Q: The target is a putative transcriptional regulator from Bacteria.
Target sequence: MLIAEVSQKYDITADTLRYYERIGLIPPVNRNASGIRDYTEEDCNWVHFIKCMRNAGLSIEVLVGYVTMFQQGNSTIKARKELLIEQRSQLAEKIKEMQQTLERLDKKICNL
Starting binder: DDSPYRGLSPENARLARRFVRQFRRAYRRGDRSRIYAVADAAFNNPEIQDAFVRAAEQVERSQ

Backbone model:
């Protein structure tokens, strides 16, 4: 799958997709015989995962660290789990804060 | 026009240039944590994200 189709499918500009690879947010994408990026299904799964995690507020540094450890293989499985558990905890705290804000809005609406 | 800031409002162009200056300093020092932090902050501003990415690429190629 070429970059233009990946860009349309995931709503990420081609400039940003190339930057994701350059900075290490996704693993290296193979080039075809013409020297053009040819995204595999695995590459697209990485693009989707990174998009979801970025939208949830995970930092670039954390995600690059996760990708780097993934590329090192099975020796990093425990460290990768610990990293994701910490990020899950931070996200759960954000969700709790948003729920409290929603409750405040409900009370404000109710008291009109 | 090959400016990475083409089509931005004057305010957004100033903001994008500020992030690019921070990126250039971090890139020259090889400060990877600072590079990630600058990119993260720039990406929290969707209006300038592509301009930042294009300008950052130009900085990398000029080294």
């Amino acid at each position: 799958m070429l970059i233009a189709e990946v860009s349309q499918k995931y709503d990420i500009t081609a400039d940003t997709l190339r930057y994701y690879e350059r900075i290490g947010l996704i693993p290296p994408v193979n080039r075809n015989a013409s020297g053009i990026r040819d995204y595999t299904e695995e590459d697209c799964n990485w693009v989707h995962f990174i998009k979801c995690m970025r939208n949830a507020g995970l930092s670039i540094e954390v995600l690059v660290g996760y990708v780097t450890m993934f590329q090192q293989g099975n020796s990093t499985i425990k460290a990768r789990k610990e990293l994701l558990i910490e990020q899950r905890s931070q996200l759960a705290e954000k969700i709790k804060e948003m729920q409290q804000t929603l409750e405040r809005l409900d009370k404000k609406i109710c008291n009109l | 026009d090959d400016s990475p800031y083409r089509g931005l409002s004057p305010e957004n162009a100033r903001l994008a240039r500020r992030f690019v200056r921070q990126f250039r300093r971090a890139y020259r020092r090889g400060d990877r944590s600072r590079i990630y932090a600058v990119a993260d902050a720039a990406f929290n501003n969707p209006e300038i994200q592509d301009a930042f990415v294009r300008a950052a690429e130009q900085v990398e190629r000029s080294q």
Structures and binding changes alike are judged here by a structure prediction model, not measured in the lab. The starting binder is the first template. Round one pairs two substitutions, F43Y on helix 2 and R54Y on helix 3. Could you give me your best estimate of whether they strengthen, weaken or preserve binding to the target?

A: They weaken it, by this estimate, and by a large margin, so the template stays as it was. In the template, the binder's F43 packs against target residues Y19, Y20 and I60, while the binder's R54 forms a salt bridge with target D15. With both tyrosines in place, the model no longer finds a pose it trusts, so the new contacts can't be read. Tyrosine can't replace arginine's positive charge opposite D15, which is a plausible part of the loss, but the pair doesn't show how much each substitution contributes.

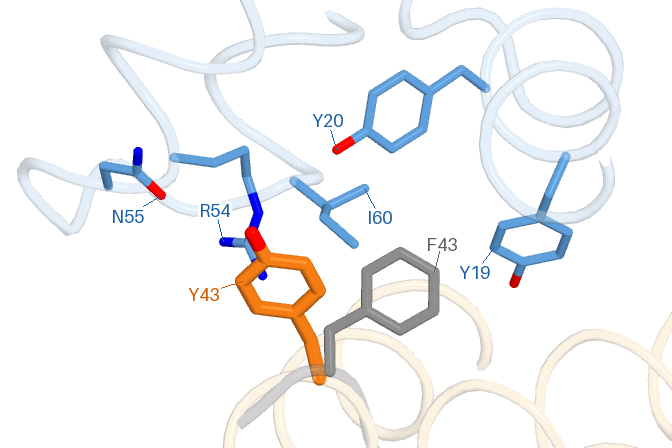
F43Y with target residues Y19, Y20, R54, N55 and I60; the old side chain is gray, the new one orange and the target blue. Each close-up shows one of several predicted models, with close polar atoms joined by dashes; some don't hold up in repeat predictions, and the text doesn't count them.

Q: Next is Y36L, on helix 2. Is that a neutral change as far as binding goes?

A: No, it's predicted to be detrimental, so Y36 stays. The tyrosine lies against target I23, I60, E61 and V64. Leucine still reaches all four, and the binder's R32 even gains a hydrogen bond to the backbone of I23. Since the neighbours are unchanged, the likely cost is the aromatic ring, which leucine lacks.

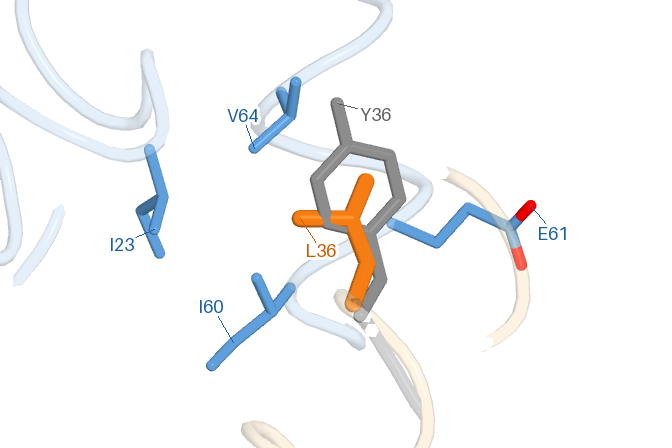
Y36L beside target residues I23, I60, E61 and V64.

Q: So if I introduce Y36F together with E57R, the second one on helix 3, does binding go down?

A: No, it's predicted to hold roughly steady, which isn't enough to replace the template. F36 keeps I60, E61 and V64 but loses I23. E57 packs on target R22, and R57 still does, though it now places a positive charge near target R18 and R22. That repulsion would be expected to hurt, yet no clear net loss appears. Because the two were changed together, either could be masking the other.

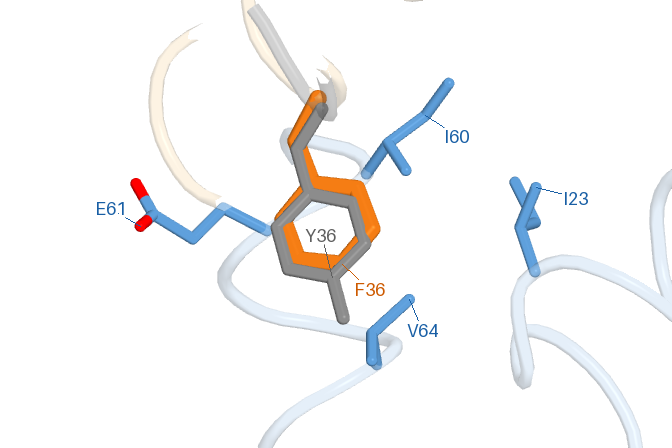
Y36F beside target residues I23, I60, E61 and V64.

Q: Is D40Y, on helix 2, expected to be affinity-enhancing or affinity-reducing?

A: Expected to be reducing, and strongly, so D40 remains. This aspartate does several jobs: a salt bridge with target R54, packing on S59 and I60, and a hydrogen bond to the backbone of I60. With tyrosine there, the predicted placement becomes unreliable. The probable reason is charge, since tyrosine is bulky and neutral and can't pair with R54 as an acid does.

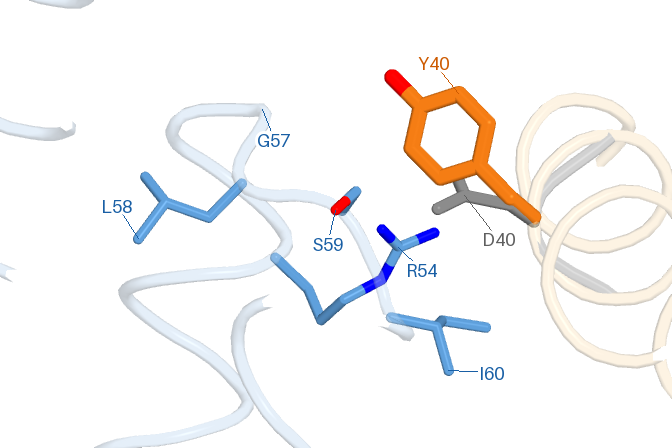
D40Y, laid onto the earlier design's pose, with target residues R54, G57, L58, S59 and I60.

Q: Is complex formation with the target favoured or disfavoured by F52H, on helix 3?

A: Disfavoured, in the model's view, and the template is kept. F52 makes only slight contact with target Y19, and H52 makes none that lasts. The losses spread to neighbours: the binder's Q49 drops its hydrogen bond to T16, and the binder's R54 loses D15 altogether. A more polar ring may suit this spot less well than phenylalanine.

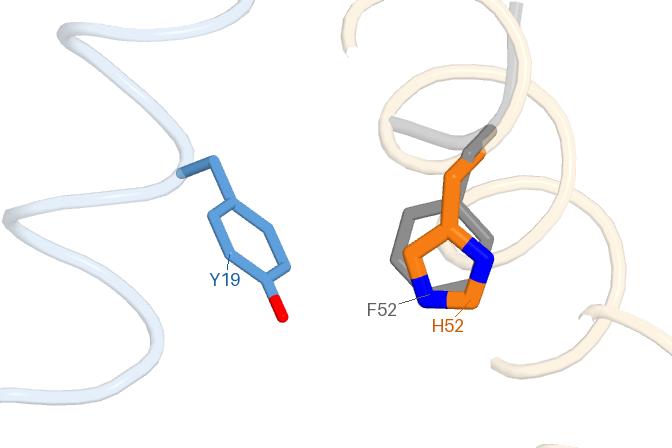
F52H near target residue Y19.

Q: Back on helix 2, could you estimate whether Y36R strengthens, weakens or preserves binding?

A: It weakens binding, by this estimate, and severely; Y36 stays. The tyrosine's packing on I23, I60, E61 and V64 gives way to a model with no dependable pose. Arginine could in principle attract E61, but it is charged and has no aromatic ring to set against the hydrophobic I23, I60 and V64, which probably matters more.

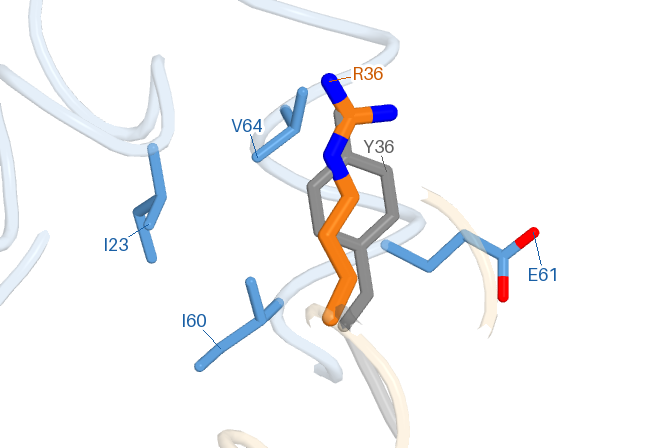
Y36R with target residues I23, I60, E61 and V64.

Q: Is A39R, also on helix 2, a neutral change as far as binding goes?

A: No, it's predicted to be beneficial, and A39R is carried into the template. The small A39 packs on target Y19. R39 instead hydrogen-bonds to Y19 and packs on I23, as its longer, polar side chain plausibly allows. On helix 3, A56 and E60 now pack on Y19 as well, and E60 adds a hydrogen bond to it. The binder's S33 loses its hydrogen bond to E61, a cost that seems to be outweighed.

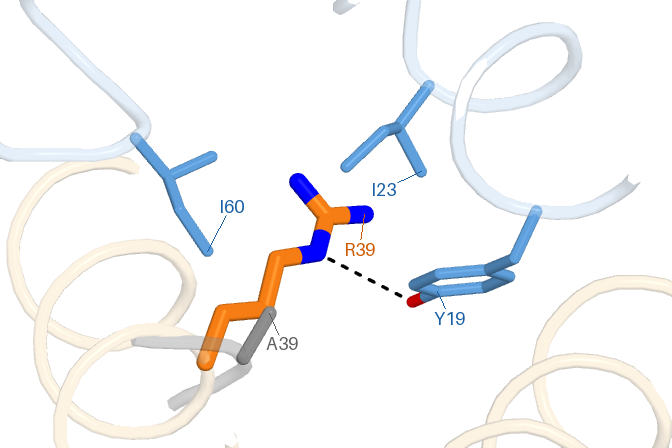
A39R with target residues Y19, I23 and I60.

Q: With R39 in the template, if I introduce Q49K on helix 3, does binding go down?

A: Yes, it's predicted to drop sharply, so Q49 is retained. In this template Q49 only grazes target T16, and K49 does little more, brushing T16 and Y20. Elsewhere, the binder's E57 stops packing on R22. Those changes look too small to account for so large a fall. The substitution does add a positive charge, but the contacts don't show why that would matter.

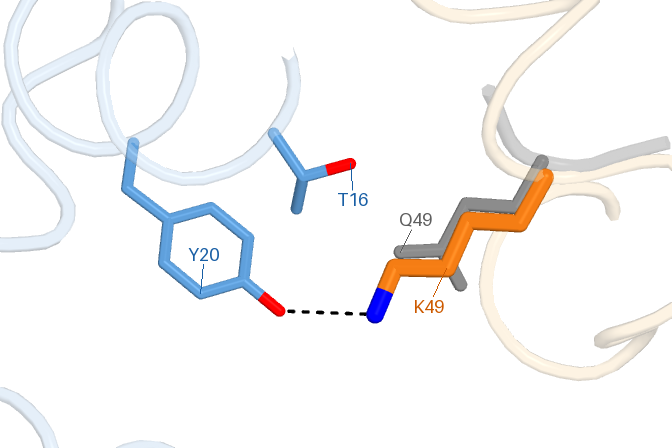
Q49K near target residues T16 and Y20.

Q: Is Y36N expected to be affinity-enhancing or affinity-reducing?

A: Expected to be reducing, so the template holds. Y36 now packs on I60, E61 and V64; N36 keeps the first two and loses V64. S33 regains its hydrogen bond to E61 and E57 moves onto Y19, but E57 leaves R22 and the binder's R54 no longer packs on D15. A short, polar asparagine probably covers this hydrophobic patch poorly.

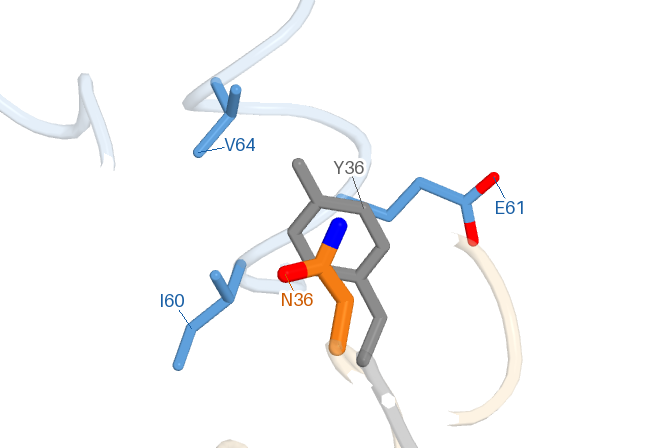
Y36N with target residues I60, E61 and V64.

Q: Is complex formation favoured or disfavoured by D50N, on helix 3?

A: Disfavoured, according to the prediction, and D50 stays. D50 hydrogen-bonds to target T13 and T16 and packs on T13. N50 is listed with exactly the same contacts. The two side chains are nearly the same size, so the clearest difference is the lost negative charge, which may make those hydrogen bonds weaker.

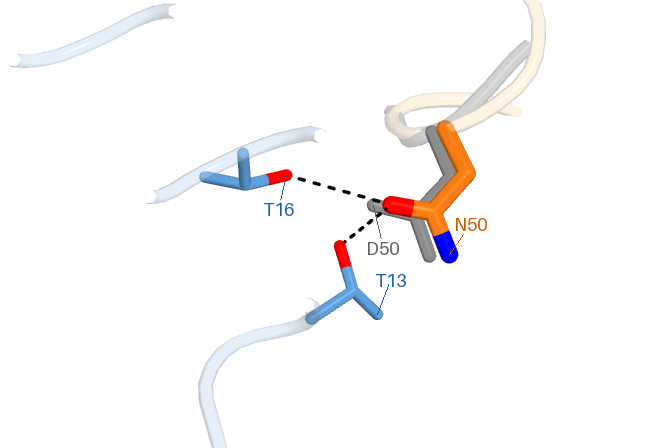
D50N with target residues T13 and T16.

Q: Could you estimate whether R6E, in a loop, strengthens, weakens or preserves binding?

A: It roughly preserves it, by this estimate, so the template isn't replaced. Neither R6 nor E6 has a stable contact with the target. Even a full reversal of charge seems to matter little this far from the interface.

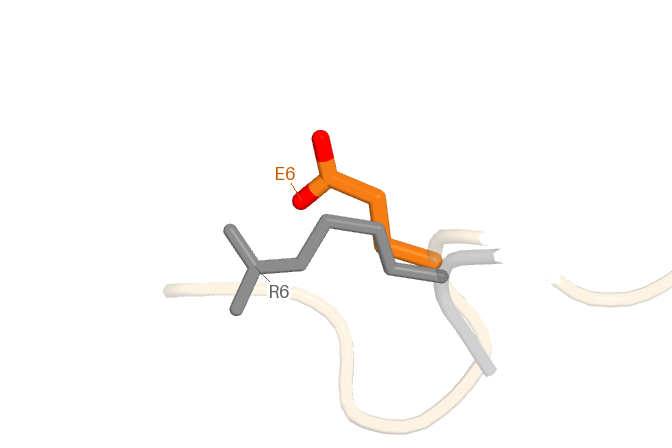
R6E, with no target residue close enough to be drawn.

Q: Are R39K and D40L, introduced together on helix 2, neutral as far as binding goes?

A: No, they're predicted to be detrimental, by a wide margin, and both template residues stay. R39 brings its hydrogen bond to Y19 and its packing on I23; D40 brings the salt bridge with target R54 and its contacts at S59 and I60. The double variant has no trustworthy pose. Leucine can't supply D40's negative charge, a likely contributor, but the separate effect of R39K remains unknown.

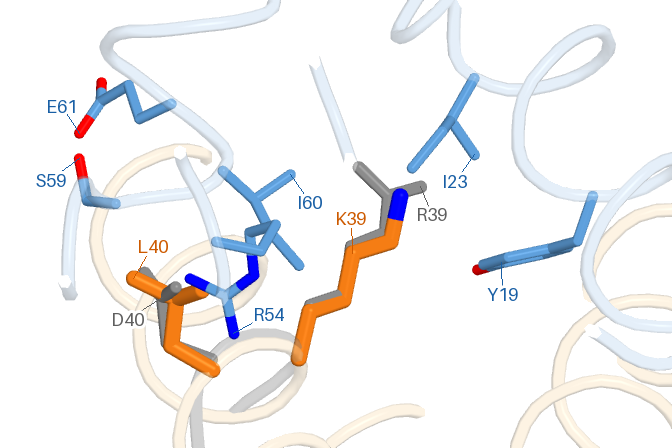
R39K and D40L, laid onto the earlier design's pose, with target residues Y19, I23, R54, S59, I60 and E61.

Q: If I introduce Q49W, does binding go down?

A: Yes, it's predicted to drop, and Q49 is kept. Locally, W49 looks productive, with a hydrogen bond to T16 and packing on Y19. But the binder's F43 loses Y19, Y20 and I60 and rests on target R54 instead. The large tryptophan may be crowding out a better arrangement around F43.

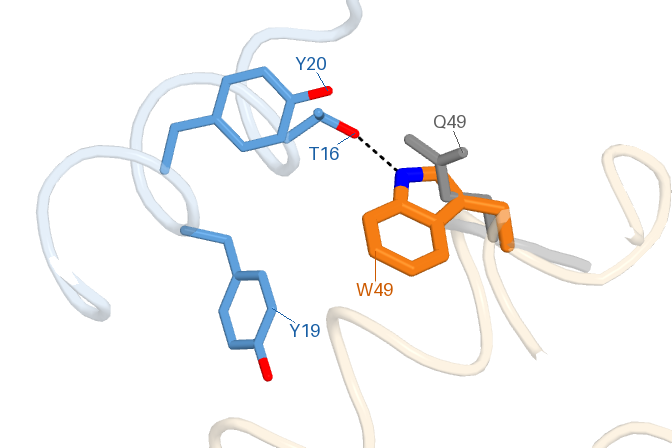
Q49W with target residues T16, Y19 and Y20.

Q: Is S3R, in a loop, combined with S62A, on helix 3, expected to be affinity-enhancing or affinity-reducing?

A: Expected to be enhancing, so both join A39R in the template. The contacts offer no explanation: neither position has a steady contact with the target before or after. Nor can the gain be assigned to one substitution, since the two were only tried together.

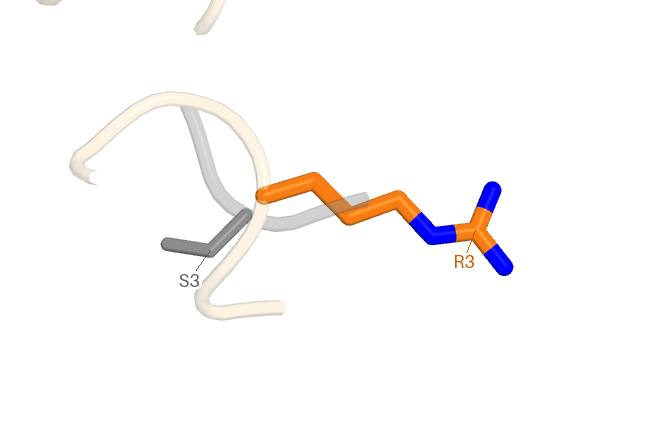
S3R, with no target residue close enough to be drawn.

Q: On this updated template, is complex formation favoured or disfavoured by Q49K?

A: Strongly disfavoured, by the model's reckoning, and Q49 stays. Glutamine and lysine both make only marginal contact with T16 and Y20. The penalty seen before the template changed therefore returns, still without a visible cause in the contacts.

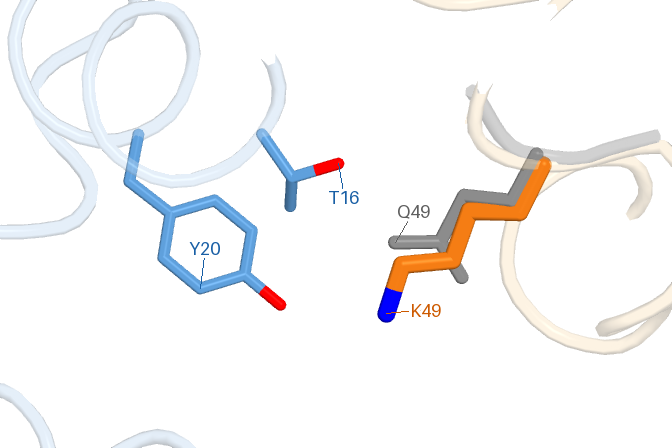
Q49K on the updated template, near target residues T16 and Y20.

Q: Could you estimate whether A37R, on helix 2, strengthens, weakens or preserves binding?

A: It leaves binding about where it was, by this estimate, and the template is unchanged. Neither A37 nor R37 settles against the target, so the added size and charge probably have little to act on.

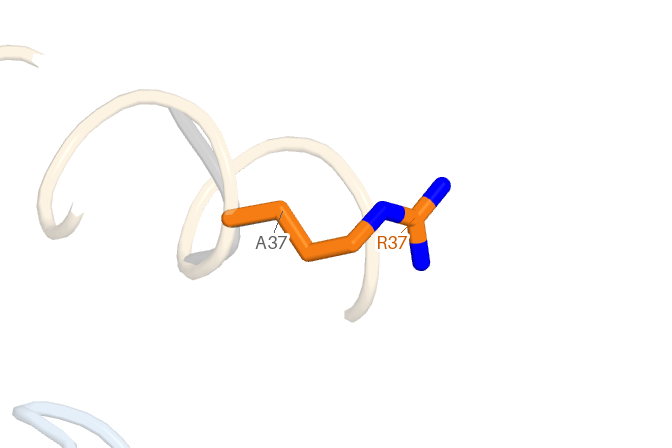
A37R, with no target residue close enough to be drawn.

Q: Is A37R combined with Q49K a neutral change?

A: No, it's predicted to be detrimental, and neither is adopted. R37 still has no steady partner, and K49 again just skims T16 and Y20. As A37R alone is close to neutral, the lysine is the likelier source of the loss.

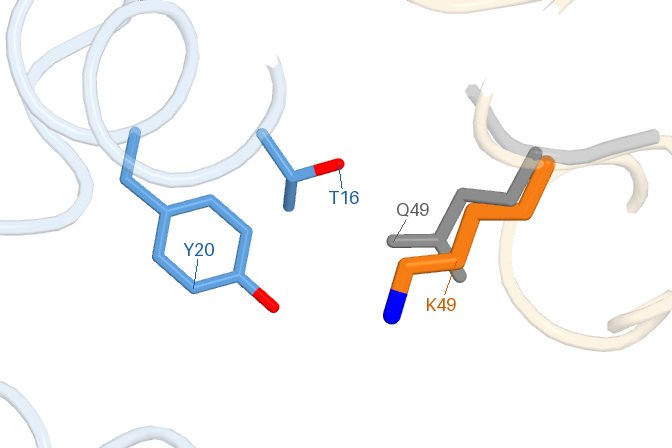
Q49K, from the pair with A37R, near target residues T16 and Y20.

Q: If I introduce Q49L and A56L together on helix 3, does binding go down?

A: Yes, a steep drop is predicted, so the template stands. Q49 has only its faint contact with T16 and Y20, while A56 packs on Y19. With two leucines, the model can't place the binder with confidence. Added bulk at A56 may disturb the close fit against Y19, but the pair doesn't separate that from the loss of Q49.

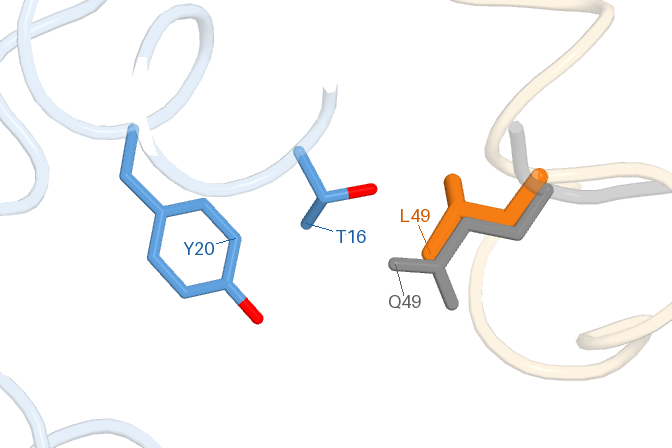
Q49L, laid onto the earlier design's pose, near target residues T16 and Y20.

Q: Is F23Y, on helix 1, together with R54Y on helix 3, expected to be affinity-enhancing or affinity-reducing?

A: Expected to be reducing, by a large margin, so neither is kept. Y23 gains a hydrogen bond to Y19, where F23 had only a light touch, and the binder's R32 forms a salt bridge with E61. Against that, Y54 has no lasting contact, so the salt bridge to D15 is gone. Losing that charge pair is the probable main cost, though F23Y's own effect isn't isolated.

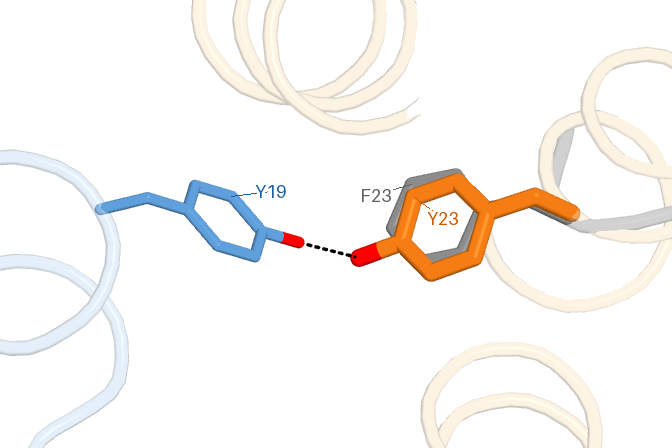
F23Y with target residue Y19.

Q: Which design stands at the end, and how does it compare with the start?

A: The best design carries S3R, A39R and S62A, and is predicted to bind far better than the starting binder.
Final binder: DDRPYRGLSPENARLARRFVRQFRRAYRRGDRSRIYAVRDAAFNNPEIQDAFVRAAEQVERAQ

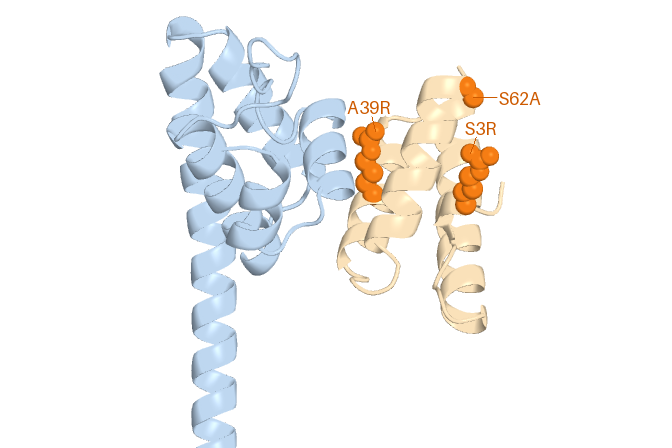
The whole final complex, with the target pale blue, the binder pale orange and the side chains that differ from the start shown as orange spheres.

Q: So what does this target want from a binder?

A: The predictions favor an aromatic side chain at 36, over I60, E61 and V64: leucine, asparagine and arginine all do worse, while phenylalanine roughly holds, though only alongside E57R. F43 covers Y19, Y20 and I60 and is best left alone, although its one substitution came with another. Position 40 wants an acid for target R54; tyrosine fails there, as does leucine paired with R39K. Position 50 also favors aspartate, even over asparagine.

Arginine at 39 is the one gain with a visible basis, reaching Y19 and I23. Arginine at 54 suits D15, and both pairs that replace it with tyrosine fare far worse. Keep glutamine at 49, since lysine and tryptophan are each predicted to hurt, for reasons the contacts only partly show. Keep A56 small as a precaution, as its only test was in a pair. Avoid giving up the charge pairs or crowding the surface around Y19. Positions 6 and 37, away from the interface, tolerate change, while the benefit of S3R with S62A remains unexplained.